# Editing a minibinder against 6-carboxy-5,6,7,8-tetrahydropterin synthase

Target, 6-carboxy-5,6,7,8-tetrahydropterin synthase from Chlorobiales: MFRISRKIEIDYGHTLPKHYGFCNQLHGHRGVIVATVEGELNQAQNASDQGMVIDFKFLSHILKTKIHDVLDHGFAVWRDSKEDYEMVTKRNTKVLATELPPTAEVLAKWAFKQIESDLPEGVRLVNLRWYETPNNWADYSG

Starting binder: GLSEEEKEDKKLLSKAKRTNAFLDFLAEELKEADPEDELAKLKFNDVKKKLKEFIKLIKEAKKKKLKAYKSFKKPSVYMKALKKFEKKQKELSQ

Predicted complex (target, then binder):
């Protein structure tokens, strides 16, 4: 079994709508997302991905279309925070409404679920890491 | 648990989704590809193969009245990508 990883970066805003003063301000991050997949090498002759677990460009493509393009320059808000949701959707057309407050953990799980079912048969999504800052990250492994 | 029919339906839709994801990637790669590039030609052949498979999976899902397939891009989108690549090849031969 082999493992490969691909990194993407997104600029996003979020708010944690709880009772903390400064922590509940509208703010943004340059998030770094790392997906790790595992599988055997494709040995089929004349395949465009011979010798790969999957093509890195394919992994980049699904990360871009299913995660990056969904949230980049957008805003994550807890769906049950009605006032925050209404405020954000008035100003932004790109909004991700989350089932729980949009912490790094919640976003990591969301991102994992966005790409898990797009991988080829025999290729497993092992982990999705979401760096909220260079020093703080959450991992979701399914 | 799930019935055997529900398991088969889920398997069919999962395979269609994975096939669609790969088609989407290859079609994007062909947009800017050099038609003389050997890797691009391999991807073109892969699109043709996967498109045939995708059409089969969509027809089966439609016959089983599984509405989830309607969220996928239509096969005609990928046919357009193939035709654009072929057109570039013909223009180079002139």
């Amino acid at each position: 079994m082999f493992r490969i990883s691909r990194k993407i970066e997104i600029d996003y805003g979020h708010t944690l709508p709880k009772h903390y003063g400064f922590c509940n301000q509208l703010h943004g991050h340059r998030g770094v997302i790392v997906a790790t997949v595992e599988g055997e090498l494709n040995q089929a002759q004349n395949a465009s991905d011979q010798g790969m677990v999957i093509d890195f460009k394919f992994l980049s493509h699904i990360l871009k279309t299913k995660i990056h393009d969904v949230l980049d320059h957008g805003f994550a808000v807890w769906r049950d925070s009605k006032e925050d949701y209404e405020m954000v959707t008035k100003r932004n057309t790109k909004v991700l409404a989350t089932e729980l407050p949009p912490t790094a953990e919640v976003l990591a799980k969301w991102a994992f679920k966005q790409i898990e079912s797009d991988l080829p048969e025999g290729v497993r999504l092992v982990n999705l890491r979401w760096y909220e800052t260079p020093n703080n990250w959450a991992d979701y492994s399914g | 648990g799930l019935s055997e029919e529900e398991k088969e339906d889920k398997k069919l839709l999962s395979k269609a989704k994975r096939t669609n994801a790969f088609l989407d990637f290859l079609a994007e790669e062909l947009k800017e590809a050099d038609p003389e590039d050997e890797l691009a030609k391999l991807k073109f052949n892969d699109v043709k193969k996967k498109l045939k498979e995708f059409i089969k999976l969509i027809k089966e899902a439609k016959k089983k009245k599984l509405k989830a397939y309607k969220s996928f891009k239509k096969p005609s989108v990928y046919m357009k990508a193939l035709k654009k690549f072929e057109k570039k090849q013909k223009e180079l031969s002139q």

All structures and binding changes here are computed predictions, not measurements.

## 1. K11E and F22Y

Q: What do K11E and F22Y, both in helix 1, do for the starting binder?

A: Predicted binding is improved, and this variant becomes the working design. Tyr22 rests against target Phe58 as Phe22 did, keeping the aromatic pairing while adding a hydroxyl. Position 11 has no lasting target contact either way, but binder Glu29 gains a salt bridge to target Lys57. Neither edit can be credited alone.

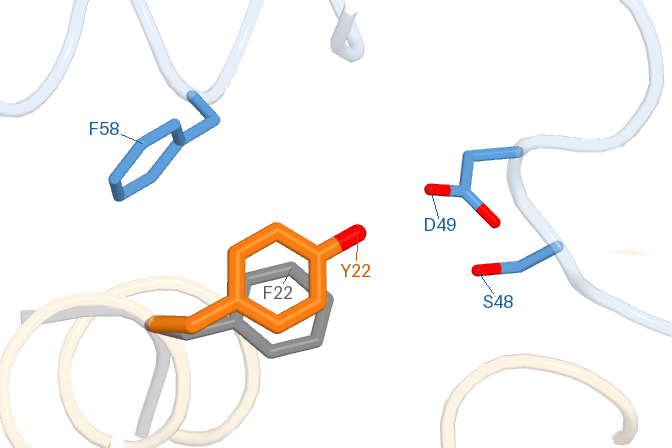
F22Y near target Ser48, Asp49 and Phe58, with the old side chain gray, the new one orange and target residues blue. The close-ups each come from a single predicted structure, whose polar contacts are dashed; a bond that most other predictions lack is treated as absent in the text.

## 2. R18H

Q: How does R18H, in helix 1, fare?

A: The modelled interaction gets stronger, so the edit is kept. Arg18 lay against target Ser117 and Leu119. His18 meets target Phe58, Asp118, Leu119 and Pro120, and hydrogen-bonds to the Asp118 backbone. The compact ring's fit seems to outweigh the loss of binder Lys17's salt bridge to target Asp118.

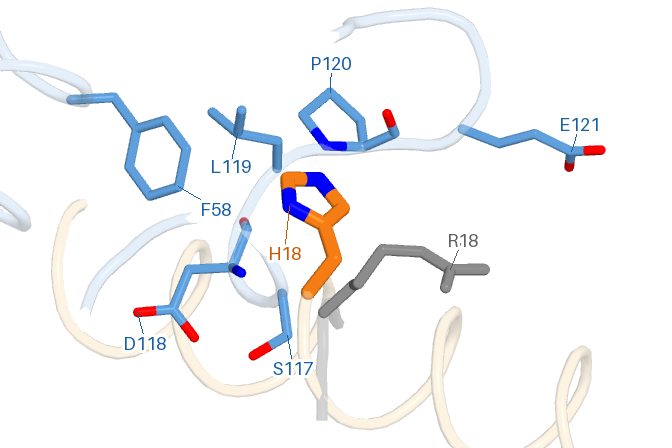
R18H beside target Phe58 and the stretch from Ser117 to Glu121.

## 3. K31E

Q: What happens when K31E reverses a charge in helix 1?

A: Predicted binding is reduced, and Lys31 stays. Neither side chain steadily touches the target. Binder Glu28 gains a hydrogen bond to target His61, and binder Glu11 no longer sits near the like-charged target Glu121. Both changes look helpful, so the contacts do not explain the result.

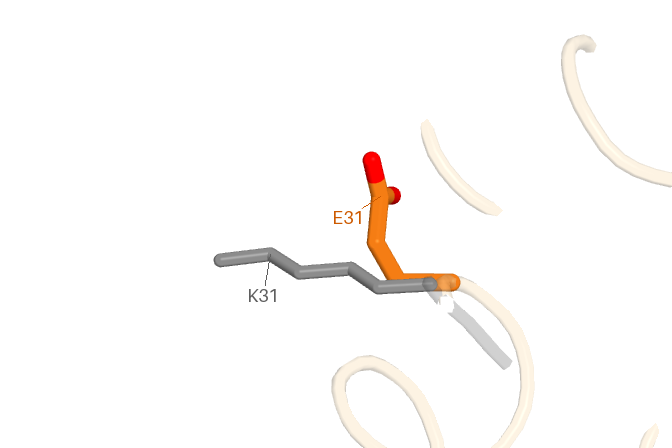
K31E, with no target residue near enough to show.

## 4. H18I and D46H

Q: What comes of pairing H18I in helix 1 with D46H in helix 2?

A: The pair is computed to be strongly unfavorable and is dropped. Ile18 still meets target Asp118, Leu119 and Pro120, but loses Phe58, and its hydrocarbon side chain cannot hydrogen-bond to the backbone. His46 bonds to target Ser48 and Asp49 but lacks Asp46's bond to the Ser48 backbone.

The binder shifts, and its Lys17 leaves target Ser117. New contacts, including a salt bridge from binder Lys15 to target Glu121, apparently cannot make up for the losses.

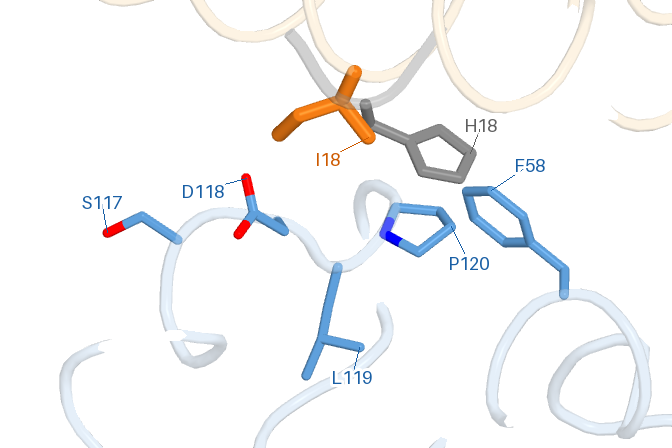
H18I with target Phe58 and Ser117 through Pro120.

## 5. H18K, T19A, V47A and F54L

Q: How do H18K and T19A in helix 1 combine with V47A and F54L in helix 2?

A: Predicted binding is improved, and all four enter the working design. Lys18 touches fewer target residues than His18, lying against Leu119 and hydrogen-bonding to its backbone instead of Asp118's. A donor that reaches this backbone may matter more than broad packing. The other three positions have no steady target contact before or after, and the source of the gain is unclear.

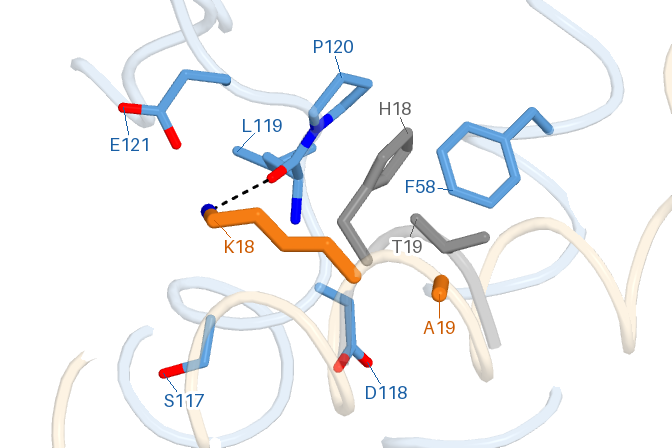
H18K and T19A near target Phe58 and Ser117 through Glu121.

## 6. F25L

Q: What does F25L do by trading an aromatic side chain in helix 1 for an aliphatic one?

A: The modelled interaction gets much weaker, so Phe25 stays. Its ring spans target Asp55, Lys57, Phe58 and His61, whereas with leucine the binder cannot be placed reliably. This lone edit suggests that hydrophobicity is not enough and that the patch prefers a broad, flat ring.

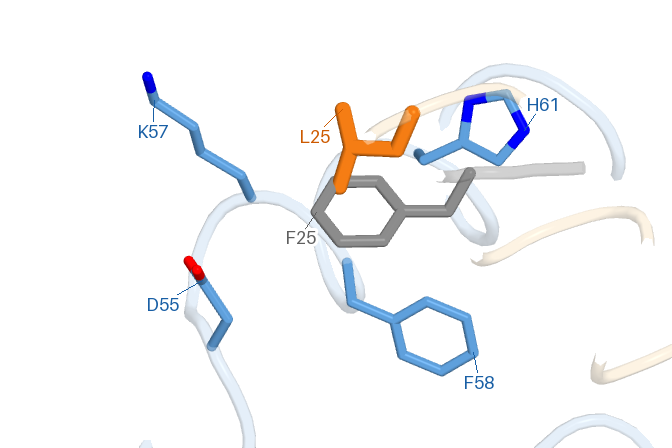
F25L among target Asp55, Lys57, Phe58 and His61.

## 7. D24L and L42Y

Q: What is the effect of D24L in helix 1 with L42Y in helix 2?

A: Predicted binding is greatly reduced, and neither edit is kept. Leu24 only grazes target His61, as Asp24 did, and Tyr42 retains leucine's contacts with target Asn46 and Ser48. Binder Ala21, however, loses target Phe58. The bulkier tyrosine may disturb how the helices sit, though the contacts hardly explain so large a drop.

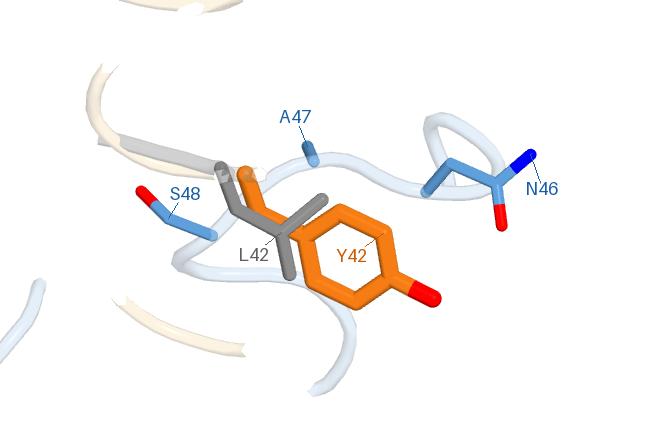
L42Y beside target Asn46, Ala47 and Ser48.

## 8. D24S, F25Y, E29K and L39Y

Q: How does the binder respond to D24S, F25Y and E29K in helix 1, plus L39Y in helix 2?

A: The set is computed to be highly unfavorable and is discarded. No dependable bound arrangement emerges. Previously, binder Asp24 and Glu29 brushed target His61 and Lys57, respectively, and Leu39 rested on target Ser48. Tyrosine's hydroxyl might crowd the Phe25 site, and Lys29 might repel target Lys57, but these effects cannot be separated.

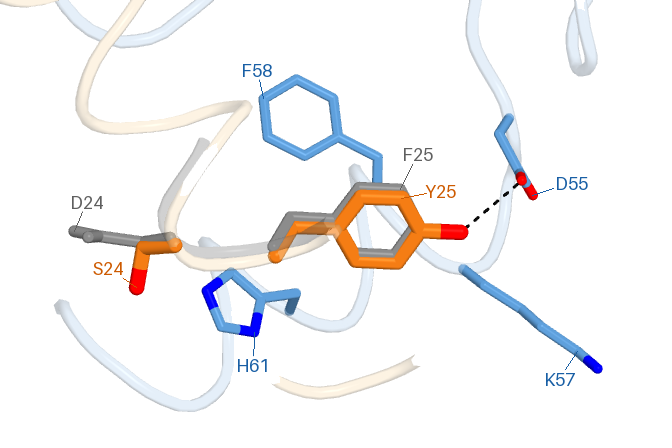
F25Y and D24S with target Asp55, Lys57, Phe58 and His61.

## 9. A19T and A47V

Q: What if A19T and A47V restore the starting residues at these sites in helices 1 and 2?

A: The modelled interaction gets weaker, so both alanines remain. Neither position holds a target contact in either form. Binder Ala21 loses target Phe58, although binder Glu29 gains a salt bridge to target Lys57. The alanine pair may help indirectly, since alanine suits helices better than branched threonine or valine.

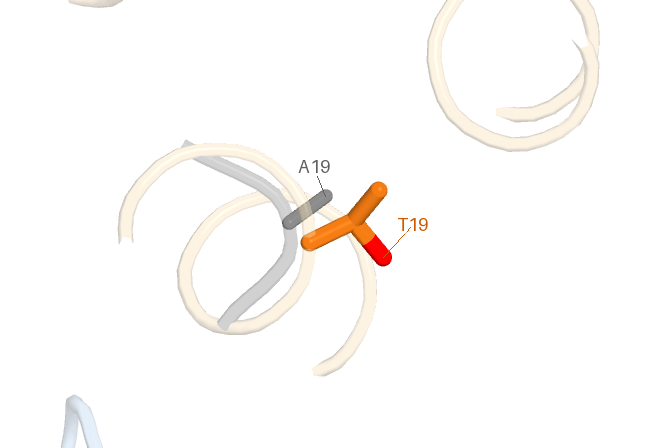
A19T, with no target residue close enough to draw.

## 10. F25H and E29R

Q: Where do F25H and E29R, both in helix 1, lead?

A: Predicted binding is sharply reduced, and the working design stands. The variant's position on the target is uncertain. Histidine offers a smaller, more polar ring to the patch around target Phe58, while arginine puts a positive charge where Glu29 skimmed target Lys57. Either could be responsible.

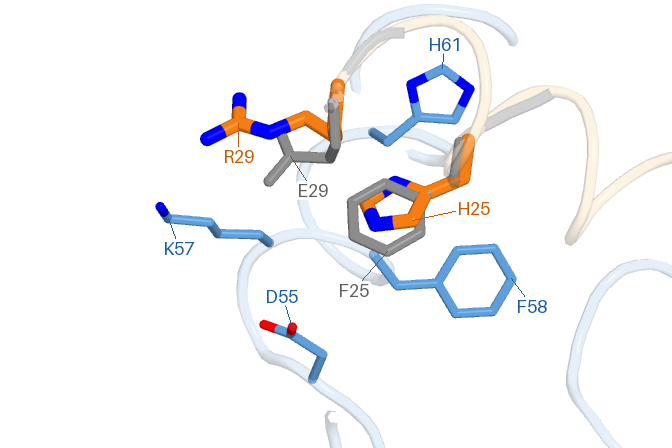
F25H and E29R, overlaid on the working design's pose, near target Asp55, Lys57, Phe58 and His61.

## 11. F25M, E29L, L42Y and D46S

Q: What about F25M and E29L in helix 1 alongside L42Y and D46S in helix 2?

A: The modelled interaction gets far weaker, and the edits are set aside. The binder finds no reliable placement. Helix 1 gives up the Phe25 ring and an acid near target Lys57, while helix 2 changes two residues that held target Ser48. Disturbing both patches at once is a plausible cause.

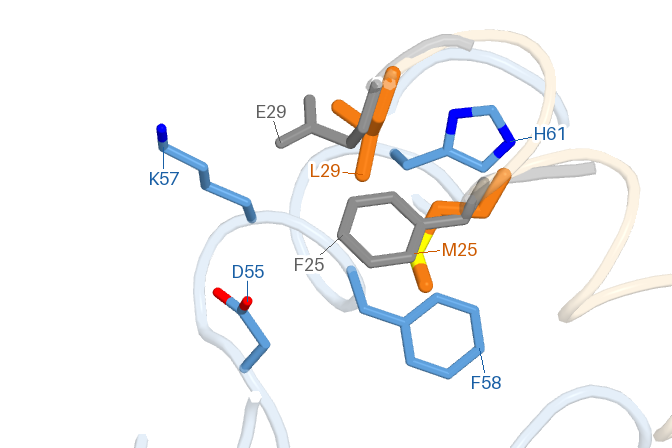
F25M and E29L, superimposed on the working design's pose, with target Asp55, Lys57, Phe58 and His61.

## 12. Y22H and L42N

Q: How do Y22H in helix 1 and L42N in helix 2 turn out?

A: They are computed to be unfavorable and are not retained. His22 makes only glancing contact with target Phe58, where Tyr22 was well seated. Asn42 keeps target Ser48 but loses leucine's contact with Asn46. Both sites seem to benefit from more nonpolar surface than these replacements offer.

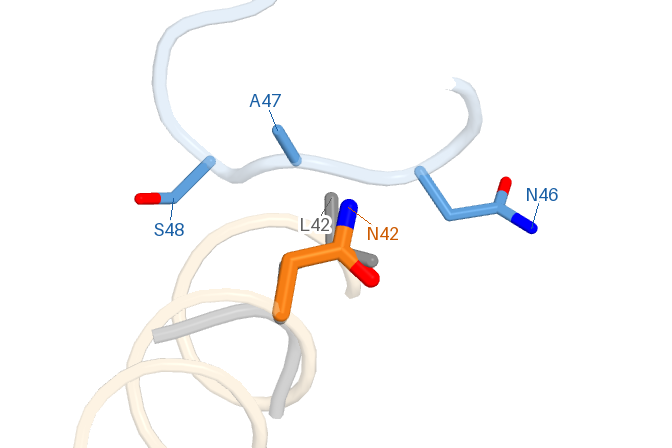
L42N next to target Asn46, Ala47 and Ser48.

## 13. K17A and K43E

Q: What follows from replacing two lysines, with K17A in helix 1 and K43E in helix 2?

A: Predicted binding is much reduced, so both lysines stay. Ala17 no longer reaches target Ser117. Lys43 rested on target Ser48, close to the like-charged Lys57; Glu43 loses that packing and sits near target Asp55 instead. Because the target carries both charges here, the reversal probably trades one repulsion for another.

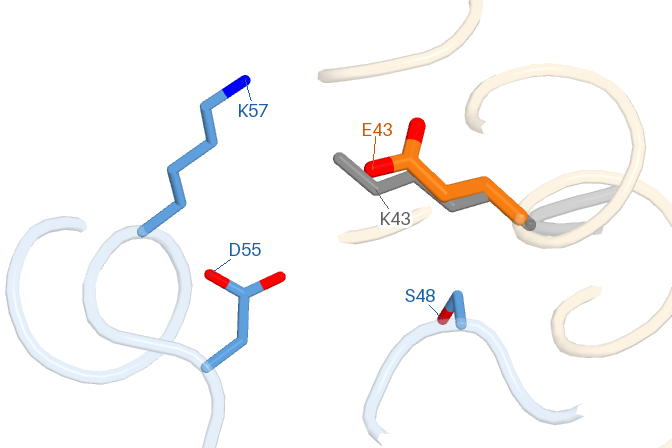
K43E near target Ser48, Asp55 and Lys57.

## 14. F44S

Q: Does F44S, which removes a ring from helix 2, make a difference?

A: Predicted binding is essentially unchanged, and the working design keeps Phe44. Neither phenylalanine nor serine steadily engages the target here, which may be why this ring is dispensable while binder Phe25 is not.

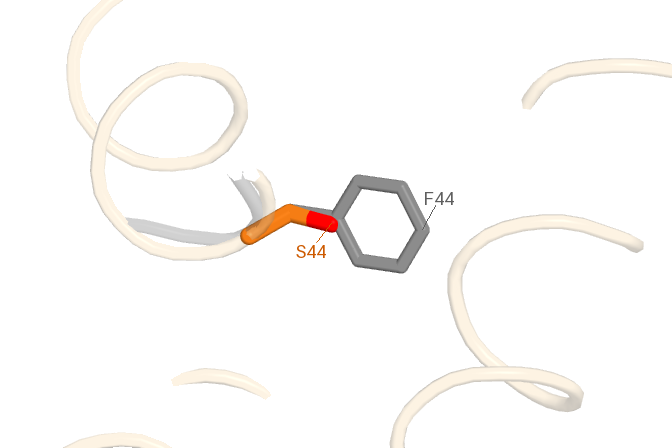
F44S, with no target residue within drawing range.

## 15. K50A and L92A

Q: What results from K50A in helix 2 and L92A in helix 4?

A: The pair is computed to be favorable and joins the working design. Neither site has a lasting target contact before or after, but binder Lys17 regains its salt bridge to target Asp118. The benefit is presumably indirect and cannot be assigned to one edit.

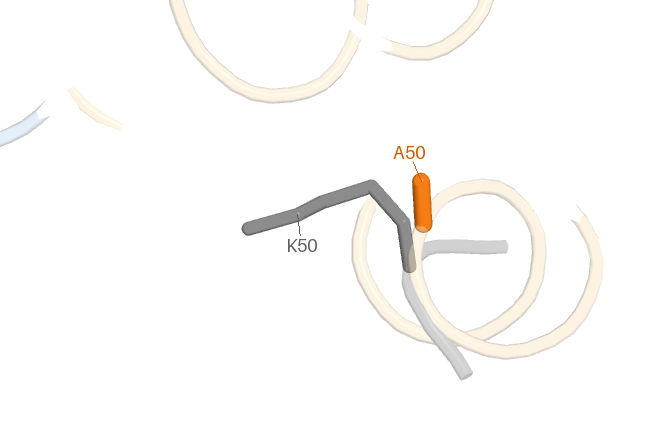
K50A, with no target residue close enough to appear.

## 16. Y22R and D46S

Q: How does a variant with Y22R in helix 1 and D46S in helix 2 compare?

A: Its modelled interaction is much weaker, and it is dropped. No trustworthy complex is predicted. Arginine removes the aromatic partner of target Phe58. Serine removes a negative charge near target Asp49, but may be too short to reproduce Asp46's hydrogen bonds to target Ser48.

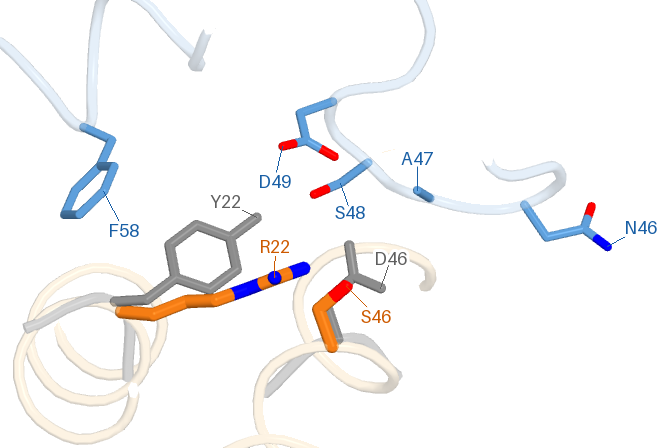
Y22R and D46S, laid over the working design's pose, with target Asn46 through Asp49 and Phe58.

## 17. E28R and E29Q

Q: What happens when E28R and E29Q replace neighboring acids in helix 1?

A: Predicted binding is greatly reduced, so both glutamates stay. Glu28 lightly touched target His61, and Glu29 target Lys57; the variant cannot be positioned with confidence. Negative charge near Lys57 may matter more than such faint contacts suggest.

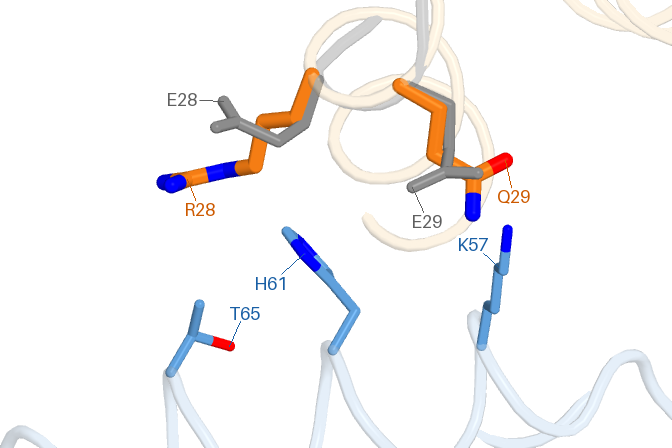
E28R and E29Q, overlaid on the working design's pose, near target Lys57, His61 and Thr65.

## The resulting design

The best design is variant 15, with predicted binding greatly improved over the start. It carries K11E, R18K, T19A, F22Y, V47A, K50A, F54L and L92A.

Final sequence: GLSEEEKEDKELLSKAKKANAYLDFLAEELKEADPEDELAKLKFNDAKKALKELIKLIKEAKKKKLKAYKSFKKPSVYMKALKKFEKKQKEASQ

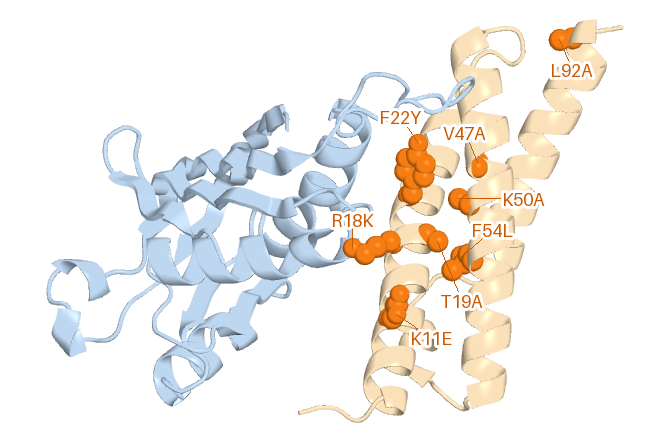
The whole final complex, with the target pale blue, the binder pale orange and side chains that differ from the start as orange spheres.

## What this target wants from a binder

On helix 1, the predictions favor a nonpolar cluster around target Phe58: small Ala21, aromatic Tyr22 and especially Phe25, which also covers target Asp55, Lys57 and His61. Every variant replacing Phe25 has far weaker predicted binding, though only leucine is tested alone.

Nearby, they favor hydrogen-bond donors. Binder Lys17 engages target Ser117 and Asp118, and lysine or histidine at binder position 18 reaches the target backbone. Acids appear to suit binder positions 24, 28 and 29, facing target His61 and Lys57.

On helix 2, the predictions favor Leu39, Leu42 and Lys43 lying against the target loop at Ser48, with Asp46 hydrogen-bonding to that serine's side chain and backbone. Alanines away from the interface may add indirect support.

The predictions argue against losing the Phe25 ring and, more tentatively because the edits come in groups, against positive charge at binder position 28 or 29, an acid at 43, histidine or arginine at 22, tyrosine or asparagine at 42, and replacing Asp46.